Nanobody variants against a Pseudofrankia tetratricopeptide repeat protein

Target, a tetratricopeptide repeat protein from Pseudofrankia (possibly one domain of it): EARPDTFLPTLATSLNNMSLQMGRVGRRKNALAASEQAVSIQRRLAEGRPDTFLPDLAMSLNNMSVQLGGLNRWEDSLVASEEAVGVYRRLTEVQPAIFLRDLAKSLNNMSTILVKLGRDDNAKIIREELIEIEETD

Starting nanobody, numbered sequentially along the chain: EVQLVESGGGLVQPGGSLRLSCTASGMISNIFRAGWYRQAPGNQRELAATINRVGKTKYADSVKGRFTISRDKNTVYLQMNSLKPEDTAVYYCHLRQFDTPITLEDYWGQGTQVTVSS

Co-folded model of the target and the binder:
């Protein structure tokens, strides 16, 4: 069983920050491992309290997608990105002012992954969505 | 499978108003864009108004300022004011949403007739 609820969110945030730092200094396998732990914790928290933790889960999934891409694991990267984007689409539907930028970032990441996989038609669909939501008027 | 049901069409005098409604047979949860299109006899179907996931709207020049699109959960509305005979058409509801995280699907209603005449 994981630690009590009061410490798990802080641990997951710390793991995600460590993952980002390790990725910056080229420790890619360690960065991925930390991101995987963050996602595992956030998924458990979101099962119990989805309104509170789905945003954190989506953020951790997007980071894990980036770390997987850094290891050239583009198919696994797409799977994580798809889940992150799915959560952000749902969150943006309810609270667009809060989550629009997060959705845009996750769509940009997904478009990159799709191009790396040679799935240019799918990348075009994702870039079209990105353009649609980034128009401010 | 999503089904779209339009209502609110009818006969109205020039200058009058109508409010169209389009209700989806489920929750609209993966919207890319929803909208209203119209088709007058002998013409191709043309865009009247759209609304996207974040509430951004677009209008054809011919209806701008007179029509207002909005949505509420599983229903899309078109408020049509200052109606003109040129607005006479069958109005179709359109929903475009993601079927998978990276693929889109289009759904169309059966259409509702709007007739503007004296």
């Amino acid at each position: 069983e994981a630690r009590p609820d009061t410490f798990l969110p802080t641990l997951a945030t710390s793991l995600n920050n460590m993952s980002l730092q390790m990725g910056r200094v080229g420790r890619r396998k360690n960065a991925l491992a930390a991101s995987e732990q963050a996602v595992s914790i956030q998924r458990r928290l979101a099962e119990g309290r989805p309104d509170t933790f789905l945003p954190d889960l989506a953020m951790s999934l997007n980071n894990m997608s980036v770390q997987l891409g850094g290891l050239n694991r583009w198919e696994d990267s797409l799977v994580a990105s798809e889940e992150a984007v799915g959560v952000y689409r749902r969150l943006t539907e309810v609270q667009p002012a809060i989550f629009l930028r997060d959705l845009a970032k996750s769509l940009n990441n997904m478009s990159t992954i799709l191009v790396k996989l040679g799935r240019d038609d799918n990348a075009k669909i994702i870039r079209e969505e990105l353009i649609e939501i980034e128009e401010t008027d | 499978e999503v089904q779209l049901v339009e209502s609110g069409g009818g006969l109205v005098q020039p200058g009058g108003s109508l409010r169209l409604s389009c209700t989806a047979s489920g929750m609209i949860s993966n919207i890319f864009r929803a909208g209203w299109y119209r088709q007058a006899p002998g013409n191709q179907r043309e865009l009247a108004a759209t609304i996207n996931r974040v509430g951004k709207t677009k209008y054809a020049d011919s209806v701008k300022g007179r029509f207002t699109i909005s949505r509420d959960k599983n229903t899309v509305y078109l408020q049509m004011n200052s109606l003109k005979p040129e607005d006479t058409a069958v109005y179709y509801c359109h929903l475009r949403q993601f079927d998978t995280p990276i693929t889109l699907e289009d759904y169309w209603g059966q259409g509702t007739q709007v007739t503007v005449s004296s």

All structures and outcomes here were computed, and none was measured by experiment.

1. Computationally, the binder carrying Lys56 to Asn, Lys58 to Arg and Phe98 to Met bound far less favorably than the starting design. Lys58 had formed a salt bridge with target Glu135, which Lys56 only grazed, and Phe98 had rested against target Arg89, Ile125 and Glu129. Losing a ring and a positive charge may have mattered, but the variant had no reliable placement to confirm this.

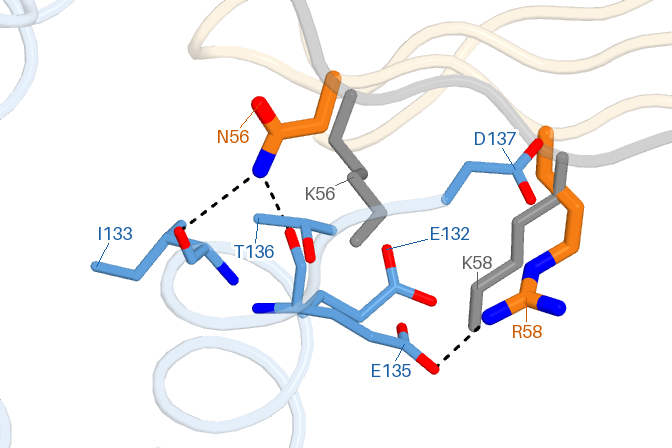
Lys56 to Asn and Lys58 to Arg near target Glu132 and Glu135, with old side chains gray, new ones orange and target residues blue. Each close-up shows one of several predicted models, with close polar atoms joined by dashes; the text follows the consensus of the predictions, so the two can differ.

2. The mutant combining Ile28 to Leu, Phe32 to Leu and Pro101 to Tyr looked like a long step backward in the prediction. Ile28 had made no lasting contact, but Phe32 had lain against target Glu128, Glu129 and Glu132. Pro101 had touched target Glu82 and hydrogen-bonded through its backbone to target Arg89. No dependable complex emerged, perhaps because the proline had helped shape CDR3.

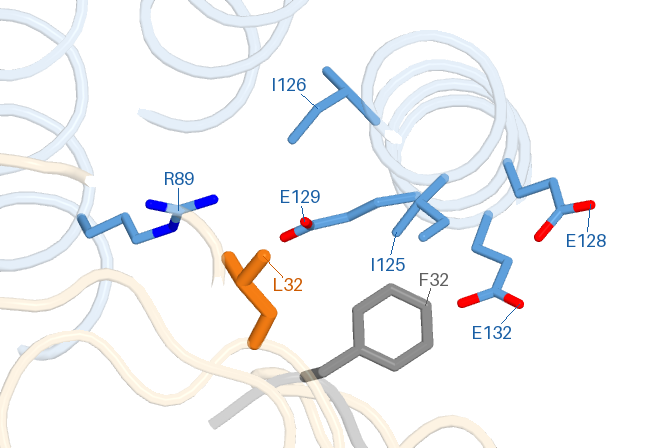
Phe32 to Leu beside target Glu128, Glu129 and Glu132.

3. For Ile31 to Val, Lys56 to Tyr and Ile102 to Leu, the predicted binding outlook was strongly negative. The first two positions had only brushed the target, whereas Ile102 had sat against target Met110, Leu114 and Asn122. That largely hydrophobic patch may be sensitive to side-chain branching, though the variant could not be placed with confidence.

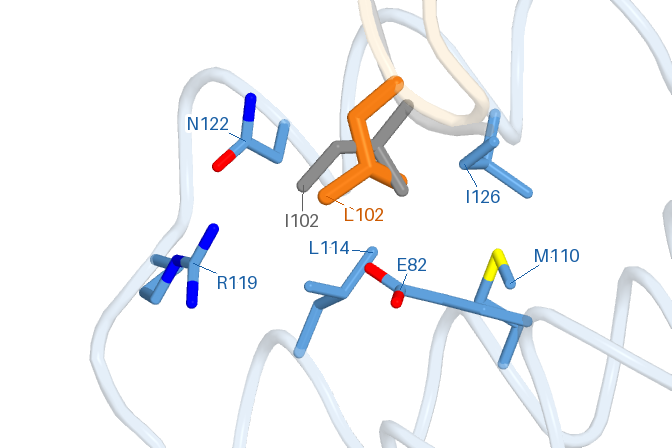
Ile102 to Leu beside target Met110, Leu114 and Asn122.

4. Changing Ile28 to Pro, Arg33 to Gly and Thr100 to Lys seemed to hurt predicted binding badly. Only Arg33 had held a steady contact, a salt bridge with target Glu132. The binding mode became uncertain, possibly because a rigid proline and a flexible glycine together disturbed CDR1.

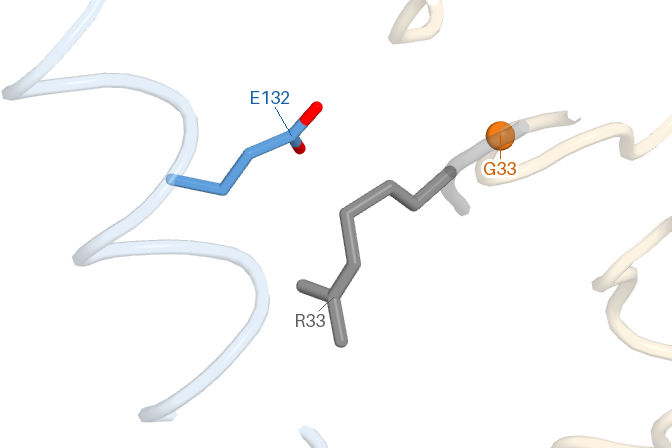
Arg33 to Gly beside target Glu132.

5. In the model, Phe32 to Tyr, Arg53 to Tyr and Phe98 to Trp made the binder stickier toward the target, and this variant became the incumbent. Arg53 in CDR2 had paired with target Glu129 but also sat close to the like charge of target Arg89. Tyr53 hydrogen-bonded to Glu129 and fitted against target Arg89, Leu103 and Ile133, plausibly replacing repulsion with packing. Tyr32 added a hydrogen bond to target Glu132, while Trp98 leaned on Arg89. Binder Val54 shifted from target Pro96 to Thr92, and binder Lys58 lost its salt bridge. No single mutation could be credited.

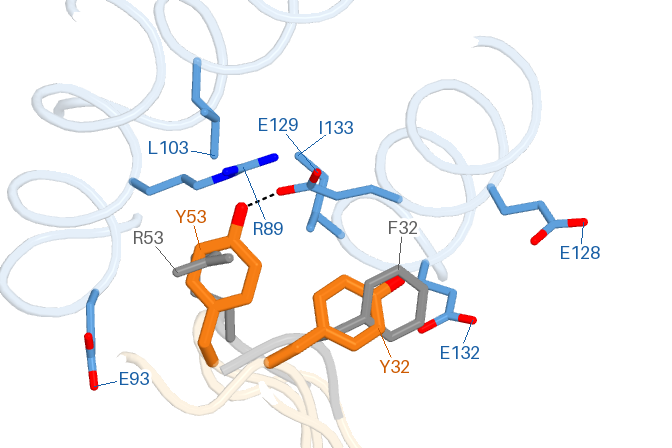
Arg53 to Tyr and Phe32 to Tyr among target Arg89, Leu103, Glu129 and Glu132.

6. With Tyr53 to Ser, computed binding was far less favorable than the incumbent's. The ring's packing and its hydrogen bond to target Glu129 disappeared, and the binder settled into a different pose, with Ser53 bonded to target Glu134. This lone mutation suggested that a hydroxyl was not enough without the ring's reach and bulk.

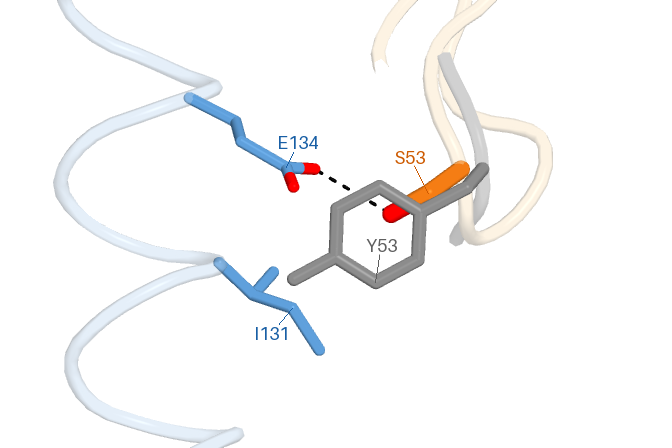
Tyr53 to Ser near target Ile131 and Glu134, with the earlier binder laid onto the variant's pose.

7. The mutant with Arg33 to Val, Val54 to Phe and Glu105 to Val looked like a predicted improvement, and all three mutations were carried forward. Val54 had reached target Thr92 and Ile133, and Phe54 extended to Leu100, Glu132 and Thr136 as well, probably filling a partly hydrophobic surface more fully. Binder Tyr53 gained target Thr92 and Glu93. Target Glu132 lost its bonds to binder Arg33, Tyr32 and Asn52, but its backbone gained one to binder Lys56. Neither new valine made steady contact, so the Arg33 salt bridge appeared dispensable here.

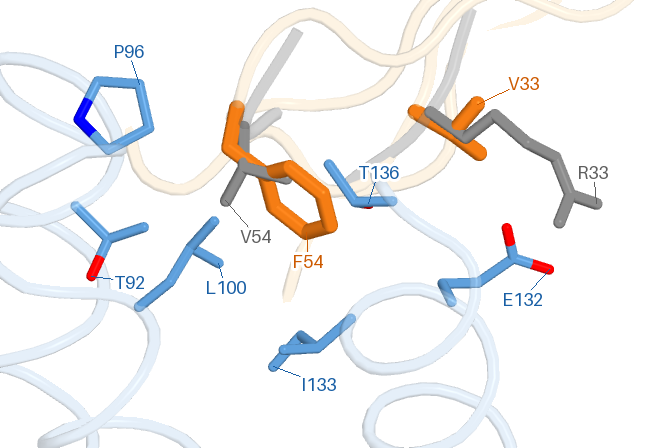
Val54 to Phe and Arg33 to Val with target Thr92, Leu100, Glu132 and Ile133.

8. The modelled binding outlook for Phe54 to Tyr, Trp98 to Tyr and Pro101 to Ser was sharply negative. Tyr54 picked up target Pro96 but left Glu132 and Thr136. Tyr98 hydrogen-bonded to target Arg89 and Glu129 but gave up Ile125, and Ser101 kept neither of the proline's contacts. Binder Ile102 also lost a backbone hydrogen bond to target Asn122. The new polar bonds apparently did not repay these losses.

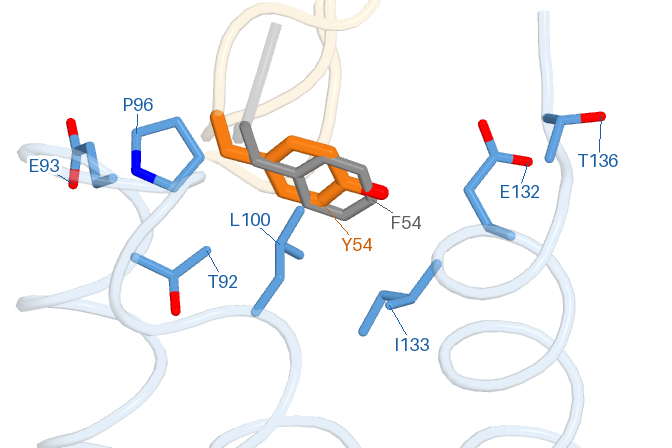
Phe54 to Tyr among target Thr92, Pro96, Leu100 and Ile133.

9. The Leu104 to Ile change seemed to hurt predicted binding. Both side chains lay against target Ile125, so the contacts did not explain the difference.

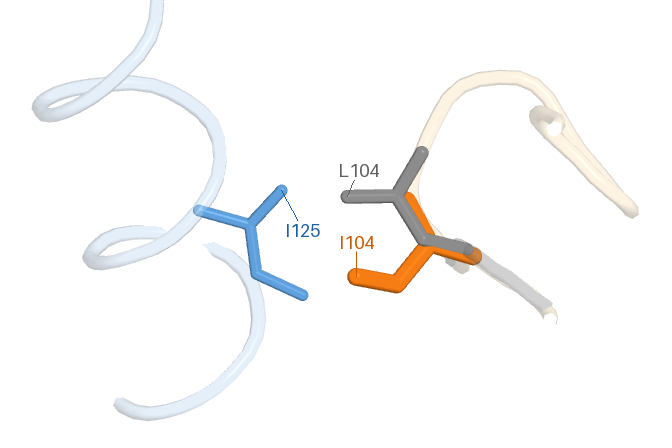
Leu104 to Ile beside target Ile125.

10. As modelled, Tyr32 to Trp, Tyr53 to Asp and Ile102 to Leu left the binder far less sticky, with no trustworthy pose. Both tyrosines had engaged target Glu129, and Ile102 had covered target Met110 and Leu114. Aspartate would remove a ring and put negative charge near target Glu93 and Glu129, a likely contributor.

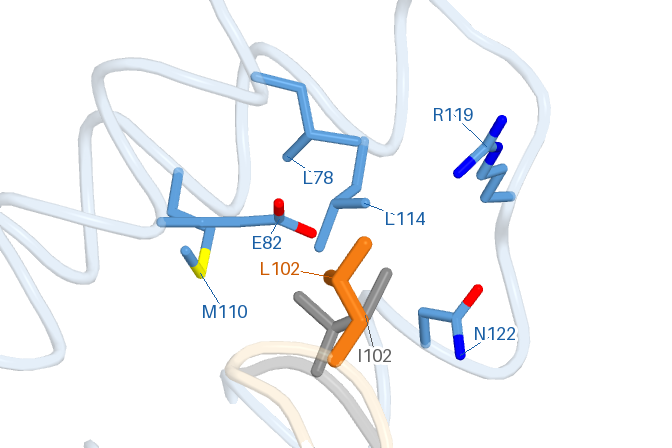
Ile102 to Leu near target Met110 and Leu114, with the variant laid onto the incumbent's pose.

11. Computationally, the binder carrying Tyr53 to Trp, Phe54 to Pro and Pro101 to Ser bound much less favorably than the incumbent. The two CDR2 rings had covered a surface including target Thr92, Leu100 and Leu103, and Pro101 had held target Glu82 and Arg89. No convincing placement was found. Tryptophan may have been too bulky, or the new proline may have distorted the loop.

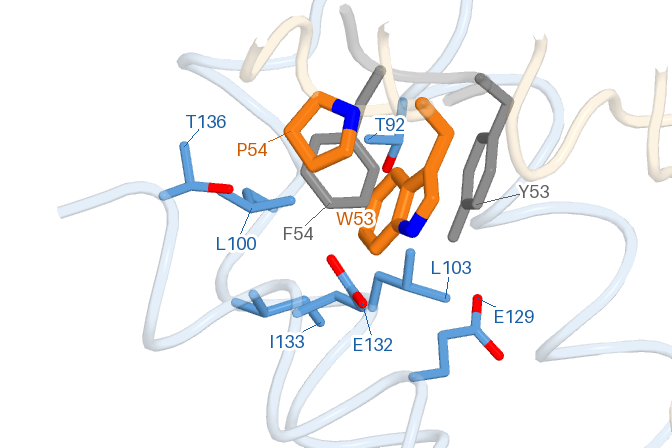
Tyr53 to Trp and Phe54 to Pro near target Thr92, Leu100, Leu103 and Glu129.

12. The mutant bearing Tyr53 to Gly, Lys58 to Arg and Ile102 to Phe looked like a large predicted setback. In the incumbent, Lys58 had paired with target Glu132, which arginine could in principle also do. Removing the Tyr53 side chain or crowding target Met110 and Leu114 seemed likelier causes, although the pose was too uncertain to tell.

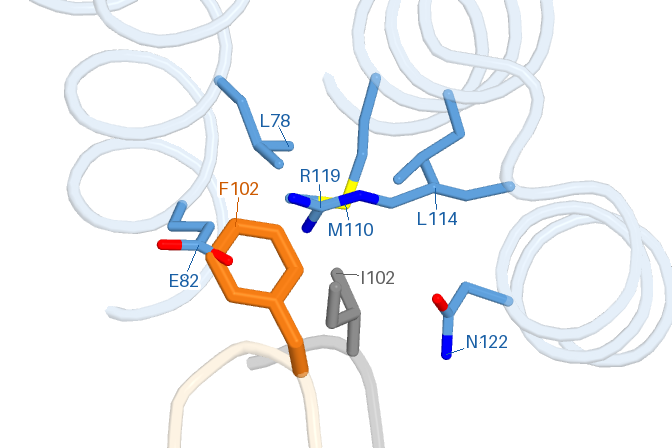
Ile102 to Phe near target Met110, Leu114 and Asn122, with the variant laid onto the incumbent's pose.

13. For Asp99 to Lys, the computed binding outlook was positive, and the variant became the incumbent. Neither residue touched the target steadily, and binder Trp98 lost its contact with target Glu129, so direct contacts did not account for the gain. Reversing a negative charge may have improved long-range attraction to this glutamate-rich surface.

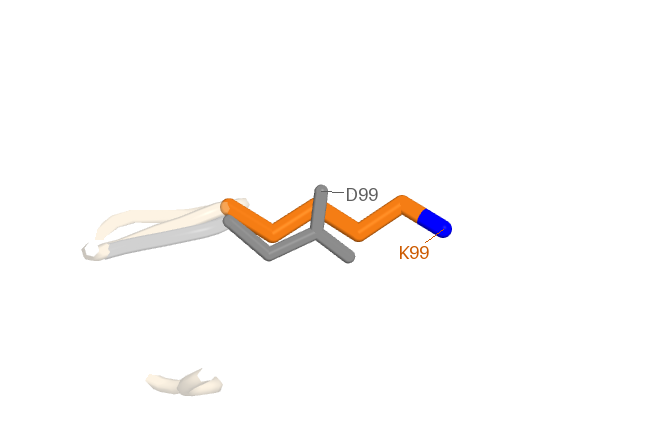
Asp99 to Lys, with no target residue close enough to be drawn.

14. Changing Tyr32 to Lys, Phe54 to Leu and Ile102 to Val seemed to weaken modelled binding. Lys32 traded packing against target Glu129 for a salt bridge with Glu132, while binder Lys56 lost its own bonds to Glu132. Leu54 no longer reached target Thr92 or Glu132, and Val102 kept its neighbors but lost the backbone hydrogen bond to target Asn122. The smaller hydrophobic side chains probably filled their sites less well.

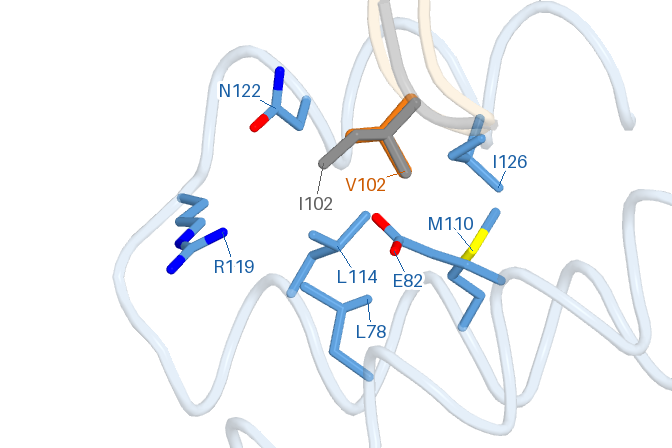
Ile102 to Val beside target Met110, Leu114 and Asn122.

15. In the prediction, Phe54 to Val, Lys56 to Glu and Ile102 to Trp rendered the binder much less sticky. Val54 touched only target Pro96, abandoning the ring's broad footprint. Lys56 had formed salt bridges with target Glu132 and Glu135, whereas Glu56 faced them with a like charge, though it hydrogen-bonded to target Thr136. Trp102 spread onto target Leu78, Glu82 and Ile126, but that wider reach apparently could not offset repulsion and lost packing in CDR2.

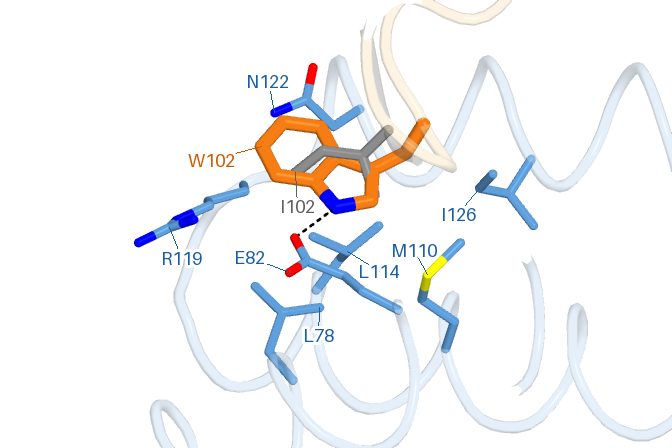
Ile102 to Trp among target Leu78, Glu82, Met110, Leu114 and Ile126.

The best design was variant 13, which had a confidently modelled interface and was predicted to bind far better than the start. It carried Phe32 to Tyr, Arg33 to Val, Arg53 to Tyr, Val54 to Phe, Phe98 to Trp, Asp99 to Lys and Glu105 to Val.

Final sequence: EVQLVESGGGLVQPGGSLRLSCTASGMISNIYVAGWYRQAPGNQRELAATINYFGKTKYADSVKGRFTISRDKNTVYLQMNSLKPEDTAVYYCHLRQWKTPITLVDYWGQGTQVTVSS

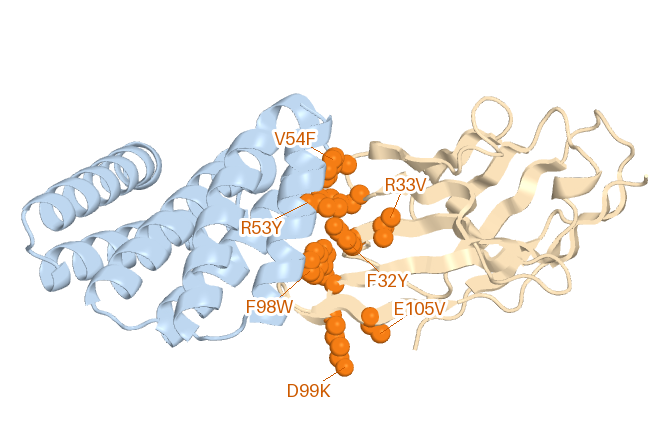
The whole final complex, with the target pale blue, the binder pale orange and side chains that differ from the start as orange spheres.

The predictions favored two adjacent aromatic residues in CDR2. Tyr53 packed among target Arg89, Thr92, Glu93 and Leu103 while hydrogen-bonding to Glu129, and Phe54 covered target Leu100, Ile133 and Thr136. Tyr32 in CDR1 also rested on target Glu129. In CDR3 they favored Trp98 against target Arg89 and Ile125, Pro101 at target Glu82 and Arg89, aliphatic Ile102 on target Met110, Leu114 and Asn122, and Leu104 on target Ile125. Positive charge suited the acidic surroundings: binder Lys56 paired with target Glu132 and Glu135, Lys58 with target Glu132, and framework Arg71 with target Glu93, while Lys99 helped without steady contact.

The predictions disfavored serine at binder position 53 and isoleucine at 104, each tested alone. Less certainly, because the mutations came in groups, they disfavored shrinking Phe54, replacing Pro101 or Ile102, and placing acidic side chains beside the target's glutamates.